Designing an antibody Fv against an XRE family transcriptional regulator from Spirosomataceae

Target sequence: MKPIEQIRSELRPIRSEATYREYLGIIDELVDCAENSPEEDVLELVSILVENYEAKHYPIEAPDPLEAIKIRMEEQGLRRKDMIDYFGSASRVSEVLNRKRPLTLEMIRKIHKGLGISAETLIAV

Starting Fv, with VH and VL each numbered sequentially: VH: QVQLVQSGAEVKKPGASVKLSCKASGYTYKLILINWVRQAPGQGLEWIGRIYRRSGKTSYAQKFQGRATLTADESTSTAYMELSSLRSEDTAVYFCARSRPHSTRGAFEYWGQGTLVTVSS VL: DIQMTQSPSSLSASVGDRVTITCRASQSINNRLNWYQQKPGKAPKLLIYAASSLQSGVPSRFSGSGSGTDFTLTISSLQPEDFATYYCQQASRKFSTFGQGTKVEIK

Structure prediction before any mutation:
């Protein structure tokens, strides 16, 4: 790694993936640096640049609604039979979870209220 | 938008180990520290340790050094905490929480829902 | 390890009261002090970071002050929804310590 003051003087906005990867490598080297050190100042500055780049180029993806439902089912120990109240019938549970039928608005309302999954997640796609 | 989804409740006998997971959902950010915090029934919050998910670098509270092991699988955006030699005093809800490597702001803005681990003799 | 001591351990107050909770670090932590609110059965929620910065979406009746070793969380006019336990936390990239908590009860 270059001397820390050279890194500080050369910092630039990230305009390429190559610079992004380079700055990630700097963070990897500095993450355990001493508190209140020149390295800590550089770590903070580089982290701000990396976070800004990530926000622009790797936006948060909306979760797959069915994956979110399946994860919540696993968290709470719910089996497909326990989902009948949300989907209407055992066959409808199977059809929706196997992607044979889309979520209806009524299903979305029930799942939102009962499982606490955001409506924005459930209407994605 | 950002969700940390934790594995389900566990019941263990004294002397066993438990391995809990914490999966980031809905984002692809690389610059993440995952912290583990537990809370025994009726008690306060107790920090266990954290992992820098990208490099695997870890640090632990002194109390958990040697018993807790933090690992990560970057390809699945999942962090793990294993606690060995379980005792009844380890009964608690275990949370994961995200922080950033910023030197002046170790705040935990996003928390998982918690995983209950019960150790019964 | 840095120790964090909160005071009081619990308090009762009426709606509209000004509530003050203090937190003391065993050594200087500059402004690396955060405050969380936790309601039963829920994960903690960040209120204040960097000693005095209000987290997005947190009502302005919450404020934080202090630096070094002595820190204060203030609720300027207590609301019924503020019934909860409050925790201070020192945190860095490597280590963190929570205070023991302060339970706030509404009369």
């Amino acid at each position: 790694m270059k001397p820390i003051e050279q890194i500080r003087s050369e910092l630039r906005p990230i305009r390429s993936e190559a610079t992004y990867r380079e700055y990630l490598g700097i963070i990897d080297e500095l993450v355990d640096c001493a508190e209140n050190s020149p390295e800590e100042d550089v770590l903070e500055l580089v982290s701000i640049l990396v976070e800004n780049y990530e926000a622009k180029h790797y936006p948060i993806e909306a979760p797959d609604p069915l994956e979110a439902i399946k994860i919540r089912m696993e968290e709470q120990g719910l089996r497909r039979k326990d989902m009948i109240d949300y989907f209407g019938s055992a066959s409808r549970v199977s059809e929706v979870l196997n992607r044979k039928r889309p979520l209806t608005l009524e299903m979305i309302r029930k799942i939102h209220k009962g499982l606490g999954i955001s409506a924005e997640t459930l209407i994605a796609v | 938008q950002v969700q940390l989804v934790q594995s389900g409740a566990e019941v263990k006998k004294p002397g066993a180990s438990v391995k809990l997971s914490c999966k980031a959902s809905g984002y692809t950010y690389k610059l993440i520290l995952i912290n583990w915090v537990r809370q025994a029934p009726g008690q306060g919050l107790e920090w266990i340790g954290r992992i820098y998910r990208r490099s695997g670098k870890t640090s632990y509270a002194q109390k958990f050094q040697g018993r807790a092991t933090l690992t990560a699988d970057e390809s699945t955006s999942t962090a793990y905490m294993e606690l060995s030699s379980l005792r009844s005093e380890d009964t608690a809800v275990y949370f994961c929480a995200r922080s950033r490597p910023h030197s002046t702001r170790g705040a935990f803005e996003y928390w998982g829902q918690g995983t209950l681990v019960t150790v019964s003799s | 390890d840095i120790q964090m001591t909160q005071s009081p351990s619990s308090l009762s107050a009426s709606v509209g009261d000004r509530v003050t909770i203090t937190c003391r670090a065993s050594q200087s932590i500059n402004n690396r002090l955060n405050w969380y609110q936790q309601k039963p059965g829920k994960a903690p929620k960040l209120l204040i970071y960097a000693a005095s910065s209000l987290q997005s979406g947190v009502p302005s009746r919450f404020s934080g002050s202090g630096s070094g070793t002595d820190f204060t969380l203030t609720i300027s006019s207590l609301q019924p929804e503020d019934f909860a336990t409050y925790y201070c936390q020192q945190a860095s990239r490597k280590f963190s310590t929570f205070g023991q908590g302060t339970k706030v009860e509404i009369k």

All structures and binding effects described here are inferred by computation, and none has been observed in an experiment.

The first step is VH R100N. The arginine, in CDR-H3, lies against target E51 and forms a salt bridge with it. Is it true that the variant and the starting design bind about equally? True, according to the prediction, so the starting design remains the best design so far. The asparagine hydrogen-bonds to E51, which suggests that a neutral polar partner can stand in for the charge here.

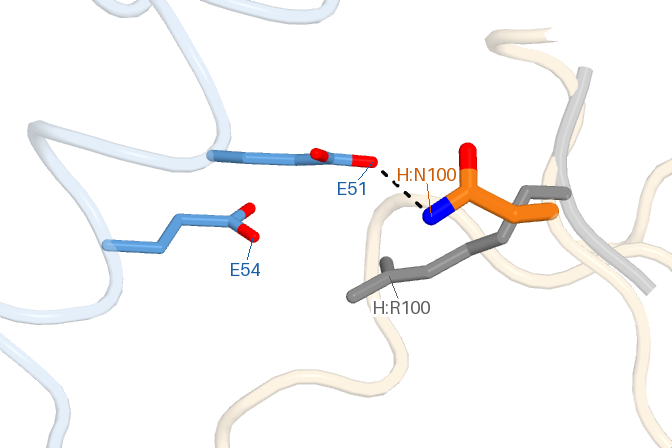
VH R100N beside target E51 and E54, with the old side chain gray, the new one orange and the target's residues blue. Here and below, any dashes link polar atoms that lie close in one sampled model; the description keeps to bonds found in a majority of the models.

Next comes VH Y29F/VL N30T. VH Y29, in CDR-H1, rests on target E54, while VL N30, in CDR-L1, has no lasting contact. Does the Fv bind better with these edits? No, predicted binding is about the same, and neither is kept. The phenylalanine settles against target I60 and the threonine makes no lasting contact either. The tyrosine's hydroxyl seems dispensable.

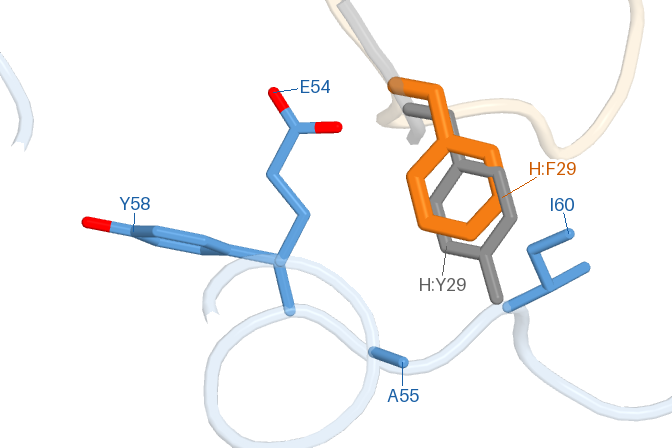
VH Y29F near target E54, A55, Y58 and I60.

Now consider VH R105K/VL K94R. VH R105, in CDR-H3, has no stable contact, and VL K94, in CDR-L3, leans on target D32. If the best design so far acquires both edits, which way does binding move? Upward, the prediction says, and both are carried forward. VH K105 still has no stable partner, VL R94 still meets D32, and VH Y52 gains contact with target I27. Arginine's broad charged tip may suit the aspartate, but this step cannot separate the two edits.

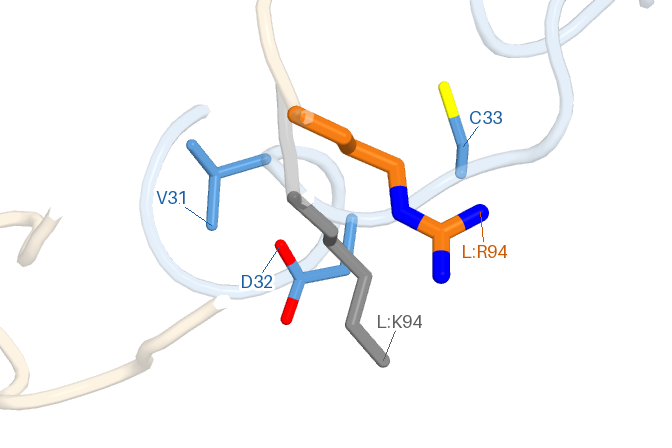
VL K94R beside target V31, D32 and C33.

VH Y29L replaces a ring that now touches target E54, Y58 and I60. Should we consider the variant a downgrade? No, it is predicted to be a lateral move, and the tyrosine stays. Leucine keeps E54 and I60 but loses Y58, so a nonaromatic hydrophobic side chain appears sufficient where the target's helix gives way to a loop.

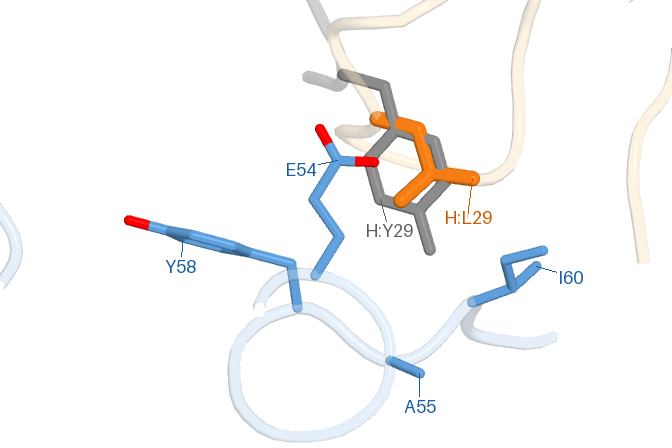
VH Y29L near target E54, A55, Y58 and I60.

VH R100T/H102R changes CDR-H3 in two places. R100 forms salt bridges with target E51 and E54, and H102 lies along target E44, S47 and I48. Is the pair harmful or helpful? Neither, in the model, and it is set aside. The threonine only grazes E51, while the new arginine keeps the histidine's contacts and pairs with E44 and E51. Moving the positive charge along this acidic helix may return about as much as it gives up.

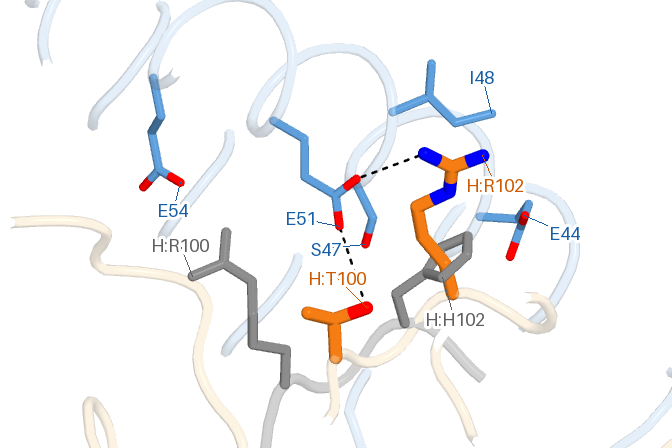
VH R100T/H102R beside target E44, S47, I48, E51 and E54.

The next step is VH L31K/R100E. L31, in CDR-H1, sits against target I27, S47 and V50, with a backbone hydrogen bond to target E54, and R100 pairs with target E51 and E54. Is the variant an improvement? No, it is a predicted step backward and is dropped. The lysine gains a salt bridge to E51 but loses S47 and the backbone bond, and the glutamate brings a negative charge close to E51. Repulsion and a charge on a hydrophobic patch could each contribute.

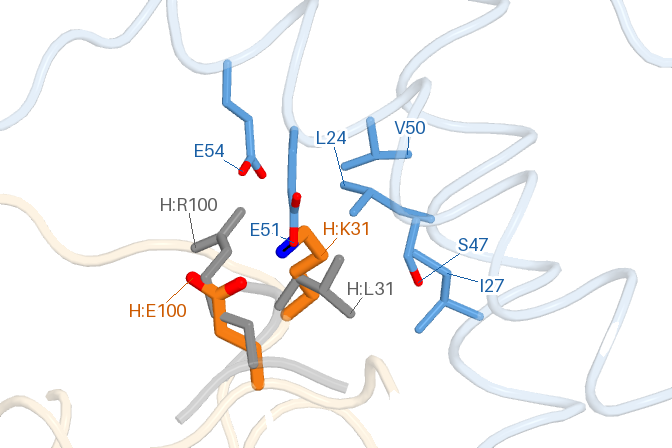
VH L31K/R100E among target I27, S47, V50, E51 and E54.

VH S103K replaces a CDR-H3 serine that hydrogen-bonds to target E44. True or false: the variant and the best design so far bind about equally? False; the variant is predicted to bind better, and the edit is carried forward. VH K103 and H102 now make backbone hydrogen bonds to target E51, while VH R100 gives up its salt bridge to that residue. The lysine shows no salt bridge of its own, so the benefit may come from reseating the loop and adding positive charge near an acidic surface.

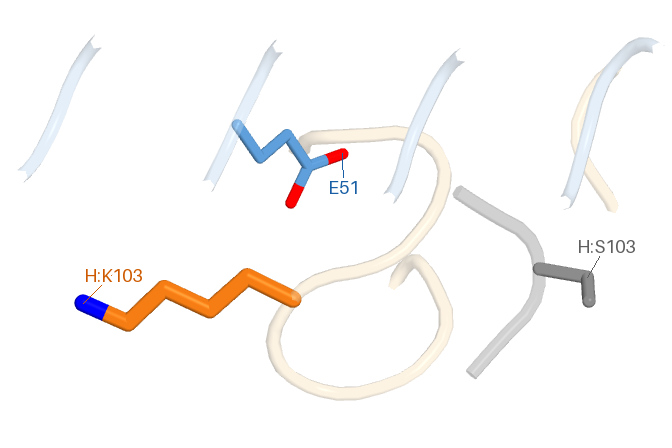
VH S103K near target E51, with the old binder laid onto the new pose.

Then comes VH Y29D/Y52P. Y29 touches target E54 and Y58. Y52, in CDR-H2, covers target I27, D28 and V31 and hydrogen-bonds to D28. Does the Fv bind better with these edits? No, predicted binding is far worse, and both are discarded. The complex cannot be modelled reliably, so there are no new contacts to read. Aspartate might repel E54, and proline offers neither an aromatic ring nor a hydrogen-bond donor, but either explanation is a guess.

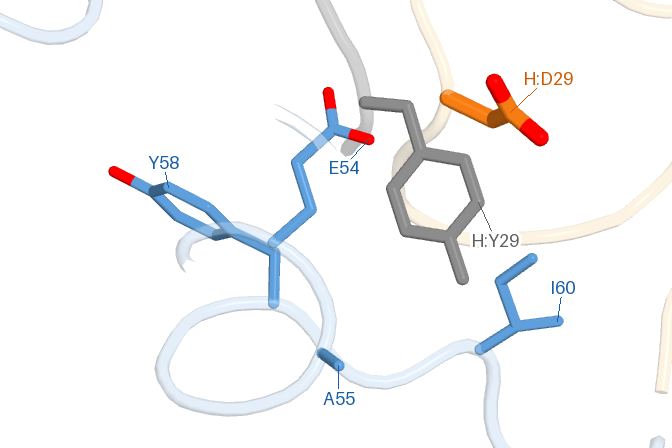
VH Y29D with target E54, A55, Y58 and I60.

Take VH L31N/T58R. L31 lies against target I27, S47, V50 and E51, while T58, in CDR-H2, just brushes target D32. Were the best design so far to take these edits, where would binding go? Downward, as computed, so they are left out. The asparagine hydrogen-bonds to S47 and E51, and the arginine stays at the fringe of D32, but CDR-H3 loses its backbone bonds to E51. As with lysine earlier, a polar residue at VH 31 may suit I27 and V50 poorly, though neither edit is tested alone.

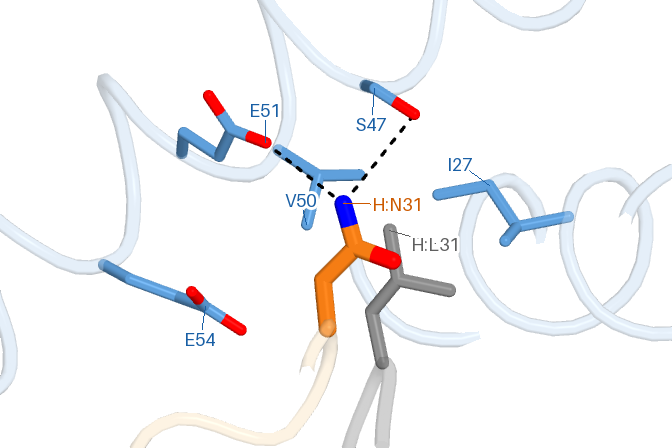
VH L31N among target I27, S47, V50, E51 and E54.

In VH L33S/K57Q, the CDR-H1 leucine only skims target V31. The CDR-H2 lysine lies over target V31 and D32 and hydrogen-bonds to the backbone of target D28. Is this variant a downgrade? Yes, a large predicted one, and it is not kept. The serine makes no steady contact, and the glutamine keeps V31 and D32 but loses the hydrogen bond. Removing a positive charge near these aspartates may be costly, and the leucine may also have supported the neighbouring loops.

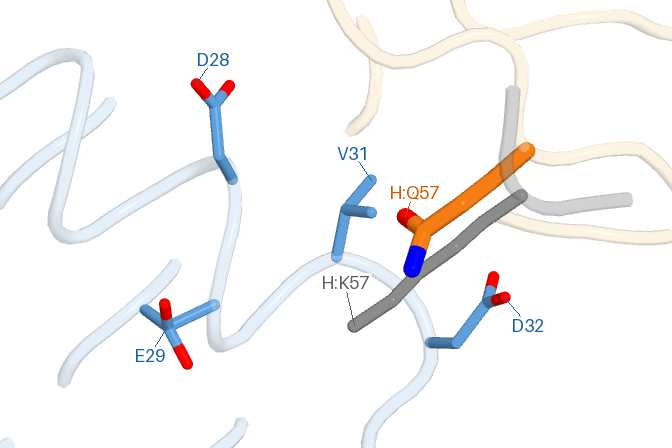
VH K57Q beside target D28, E29, V31 and D32.

VH Y52F removes only the hydroxyl from the tyrosine that covers target I27, D28 and V31 and hydrogen-bonds to D28. Is that harmful or helpful? Very harmful, by the prediction, so the tyrosine remains. Phenylalanine touches the same residues without the hydrogen bond, and farther away VH L31 and R100 lose their bonds to target E54. Because this edit stands alone, it suggests that the bond to D28 is an important anchor.

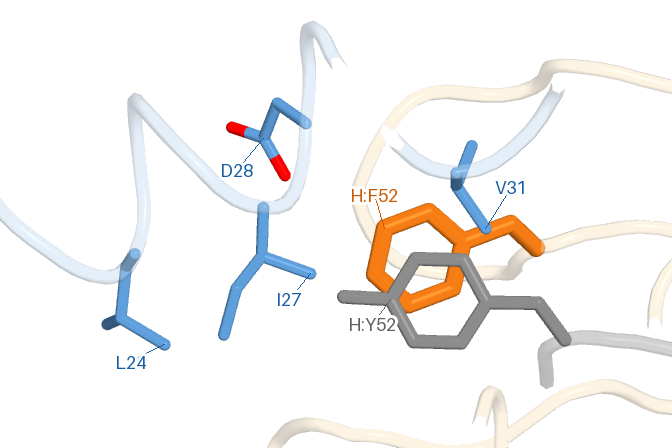
VH Y52F beside target L24, I27, D28 and V31.

VL R94K puts the original lysine back in place of the arginine resting on target D32. Is this an improvement? No, it is a large step backward in predicted binding, and the arginine is retained. Lysine also touches D32, so the local contacts do not explain the difference, although VH H102 and K103 lose their backbone bonds to target E51. Arginine evidently matters in this design, perhaps by steadying the overall pose.

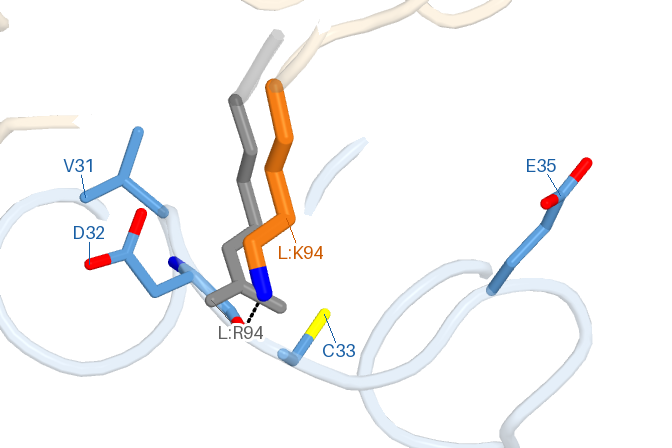
VL R94K beside target V31, D32, C33 and E35.

Next is VH R54H/P101S. R54, in CDR-H2, lies along target L24 and forms a salt bridge with target D28, while P101, in CDR-H3, lightly touches target S47 and E51. Would it be true to say that binding stays about equal? False; the variant is predicted to bind far worse and is dropped. Histidine hardly reaches L24 and loses D28, serine remains peripheral, and VH Y52 also loses its hold on D28. A weakened grip on that aspartate is a likely cause, though removing proline could loosen CDR-H3 too.

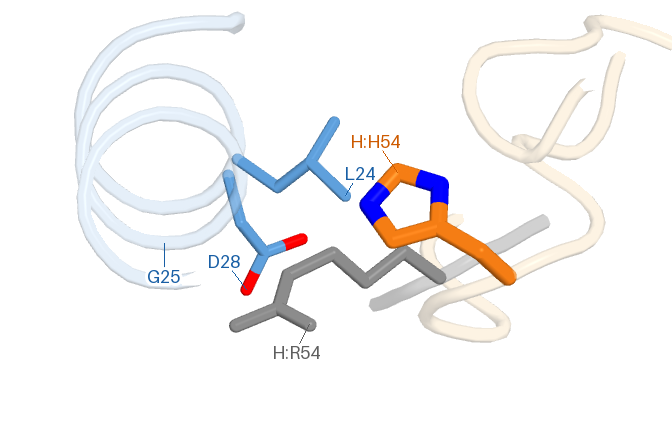
VH R54H near target L24, G25 and D28.

VH Y29F/P101L changes the tyrosine on target E54 and Y58 together with the proline at the edge of target S47 and E51. Does the Fv bind better this way? No, worse in the model, and neither edit is adopted. The phenylalanine moves to target I60, the leucine reaches target V31, and VH L31 loses its backbone bond to E54. Since Y29F seemed tolerated in an earlier design, suspicion falls on replacing the proline, without proof.

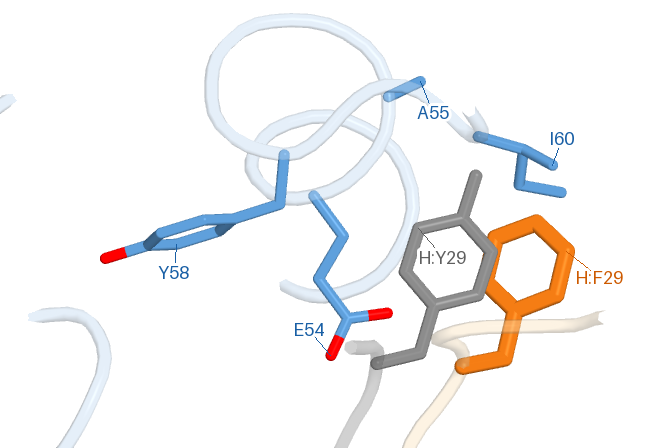
VH Y29F near target E54, A55, Y58 and I60.

VH Y52N puts a small amide in place of the ring that spans target I27, D28 and V31 and hydrogen-bonds to D28. In which direction would this move binding? Sharply downward, the calculation indicates, so it is not taken up. Asparagine keeps a hydrogen bond to D28 but loses the ring's packing, the pose shifts, and VH K30 and L31 lose their backbone bonds to target E54. Read alongside Y52F, this suggests that the position needs both bulk and a donor.

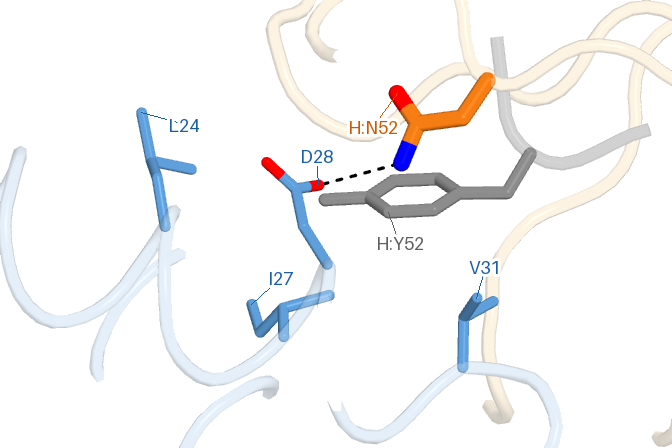
VH Y52N beside target L24, I27, D28 and V31.

Consider VH G26Y/Y52W. G26, in CDR-H1, makes a backbone-to-backbone hydrogen bond with target E61, and Y52 holds target I27, D28 and V31. Should this variant count as a downgrade? Yes, a predicted downgrade, and both edits are left behind. The new tyrosine touches target I71 in place of the E61 bond. Tryptophan keeps I27, V31 and a hydrogen bond to D28, but the pose shifts. Having both a ring and a donor may explain why the loss is milder than with phenylalanine or asparagine, and the remaining cost could come from either edit.

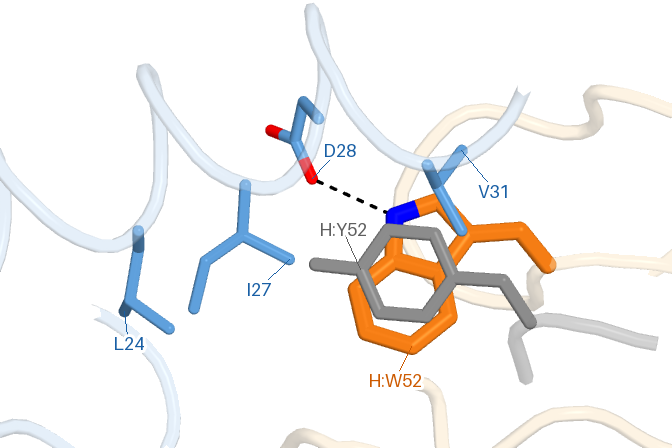
VH Y52W beside target L24, I27, D28 and V31.

The best design overall carries VH S103K/R105K and VL K94R. It is predicted to bind far better than the starting design, with moderate confidence in its modelled interface.

Its sequence is: VH: QVQLVQSGAEVKKPGASVKLSCKASGYTYKLILINWVRQAPGQGLEWIGRIYRRSGKTSYAQKFQGRATLTADESTSTAYMELSSLRSEDTAVYFCARSRPHKTKGAFEYWGQGTLVTVSS VL: DIQMTQSPSSLSASVGDRVTITCRASQSINNRLNWYQQKPGKAPKLLIYAASSLQSGVPSRFSGSGSGTDFTLTISSLQPEDFATYYCQQASRRFSTFGQGTKVEIK

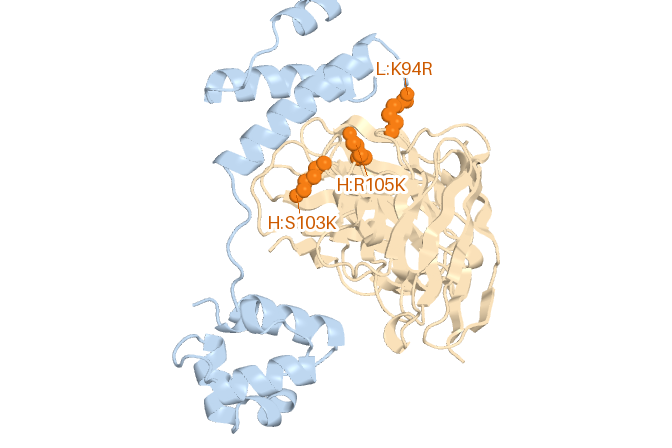
The whole final complex, with the target pale blue, the binder pale orange and the side chains that differ from the start as orange spheres.

What does this target want from a binder? The predictions favor positive charges and hydrogen-bond donors facing its acidic residues, with hydrophobic packing on I27, V31 and V50. The clearest preferences are tyrosine at VH 52, supplying both a ring and a bond to target D28, and arginine at VL 94, beside target D32. Lysine is favored over serine at VH 103. Edit pairs give weaker support for keeping VH L31 on the hydrophobic patch, VH R54 and K57 around target D28, and VH P101 in its loop. The final model also pairs VH R50 with target D32, VH K105 with target E44 and VL R93 with target E40, though none of these bridges is tested alone.

There is more freedom at VH 29, where phenylalanine or leucine appears tolerated, and at VH 100, where asparagine serves in the starting design. The predictions argue against shrinking VH Y52, removing its hydroxyl or returning VL 94 to lysine. More tentatively, they discourage polar side chains at VH 31 and acidic ones facing target E51 and E54.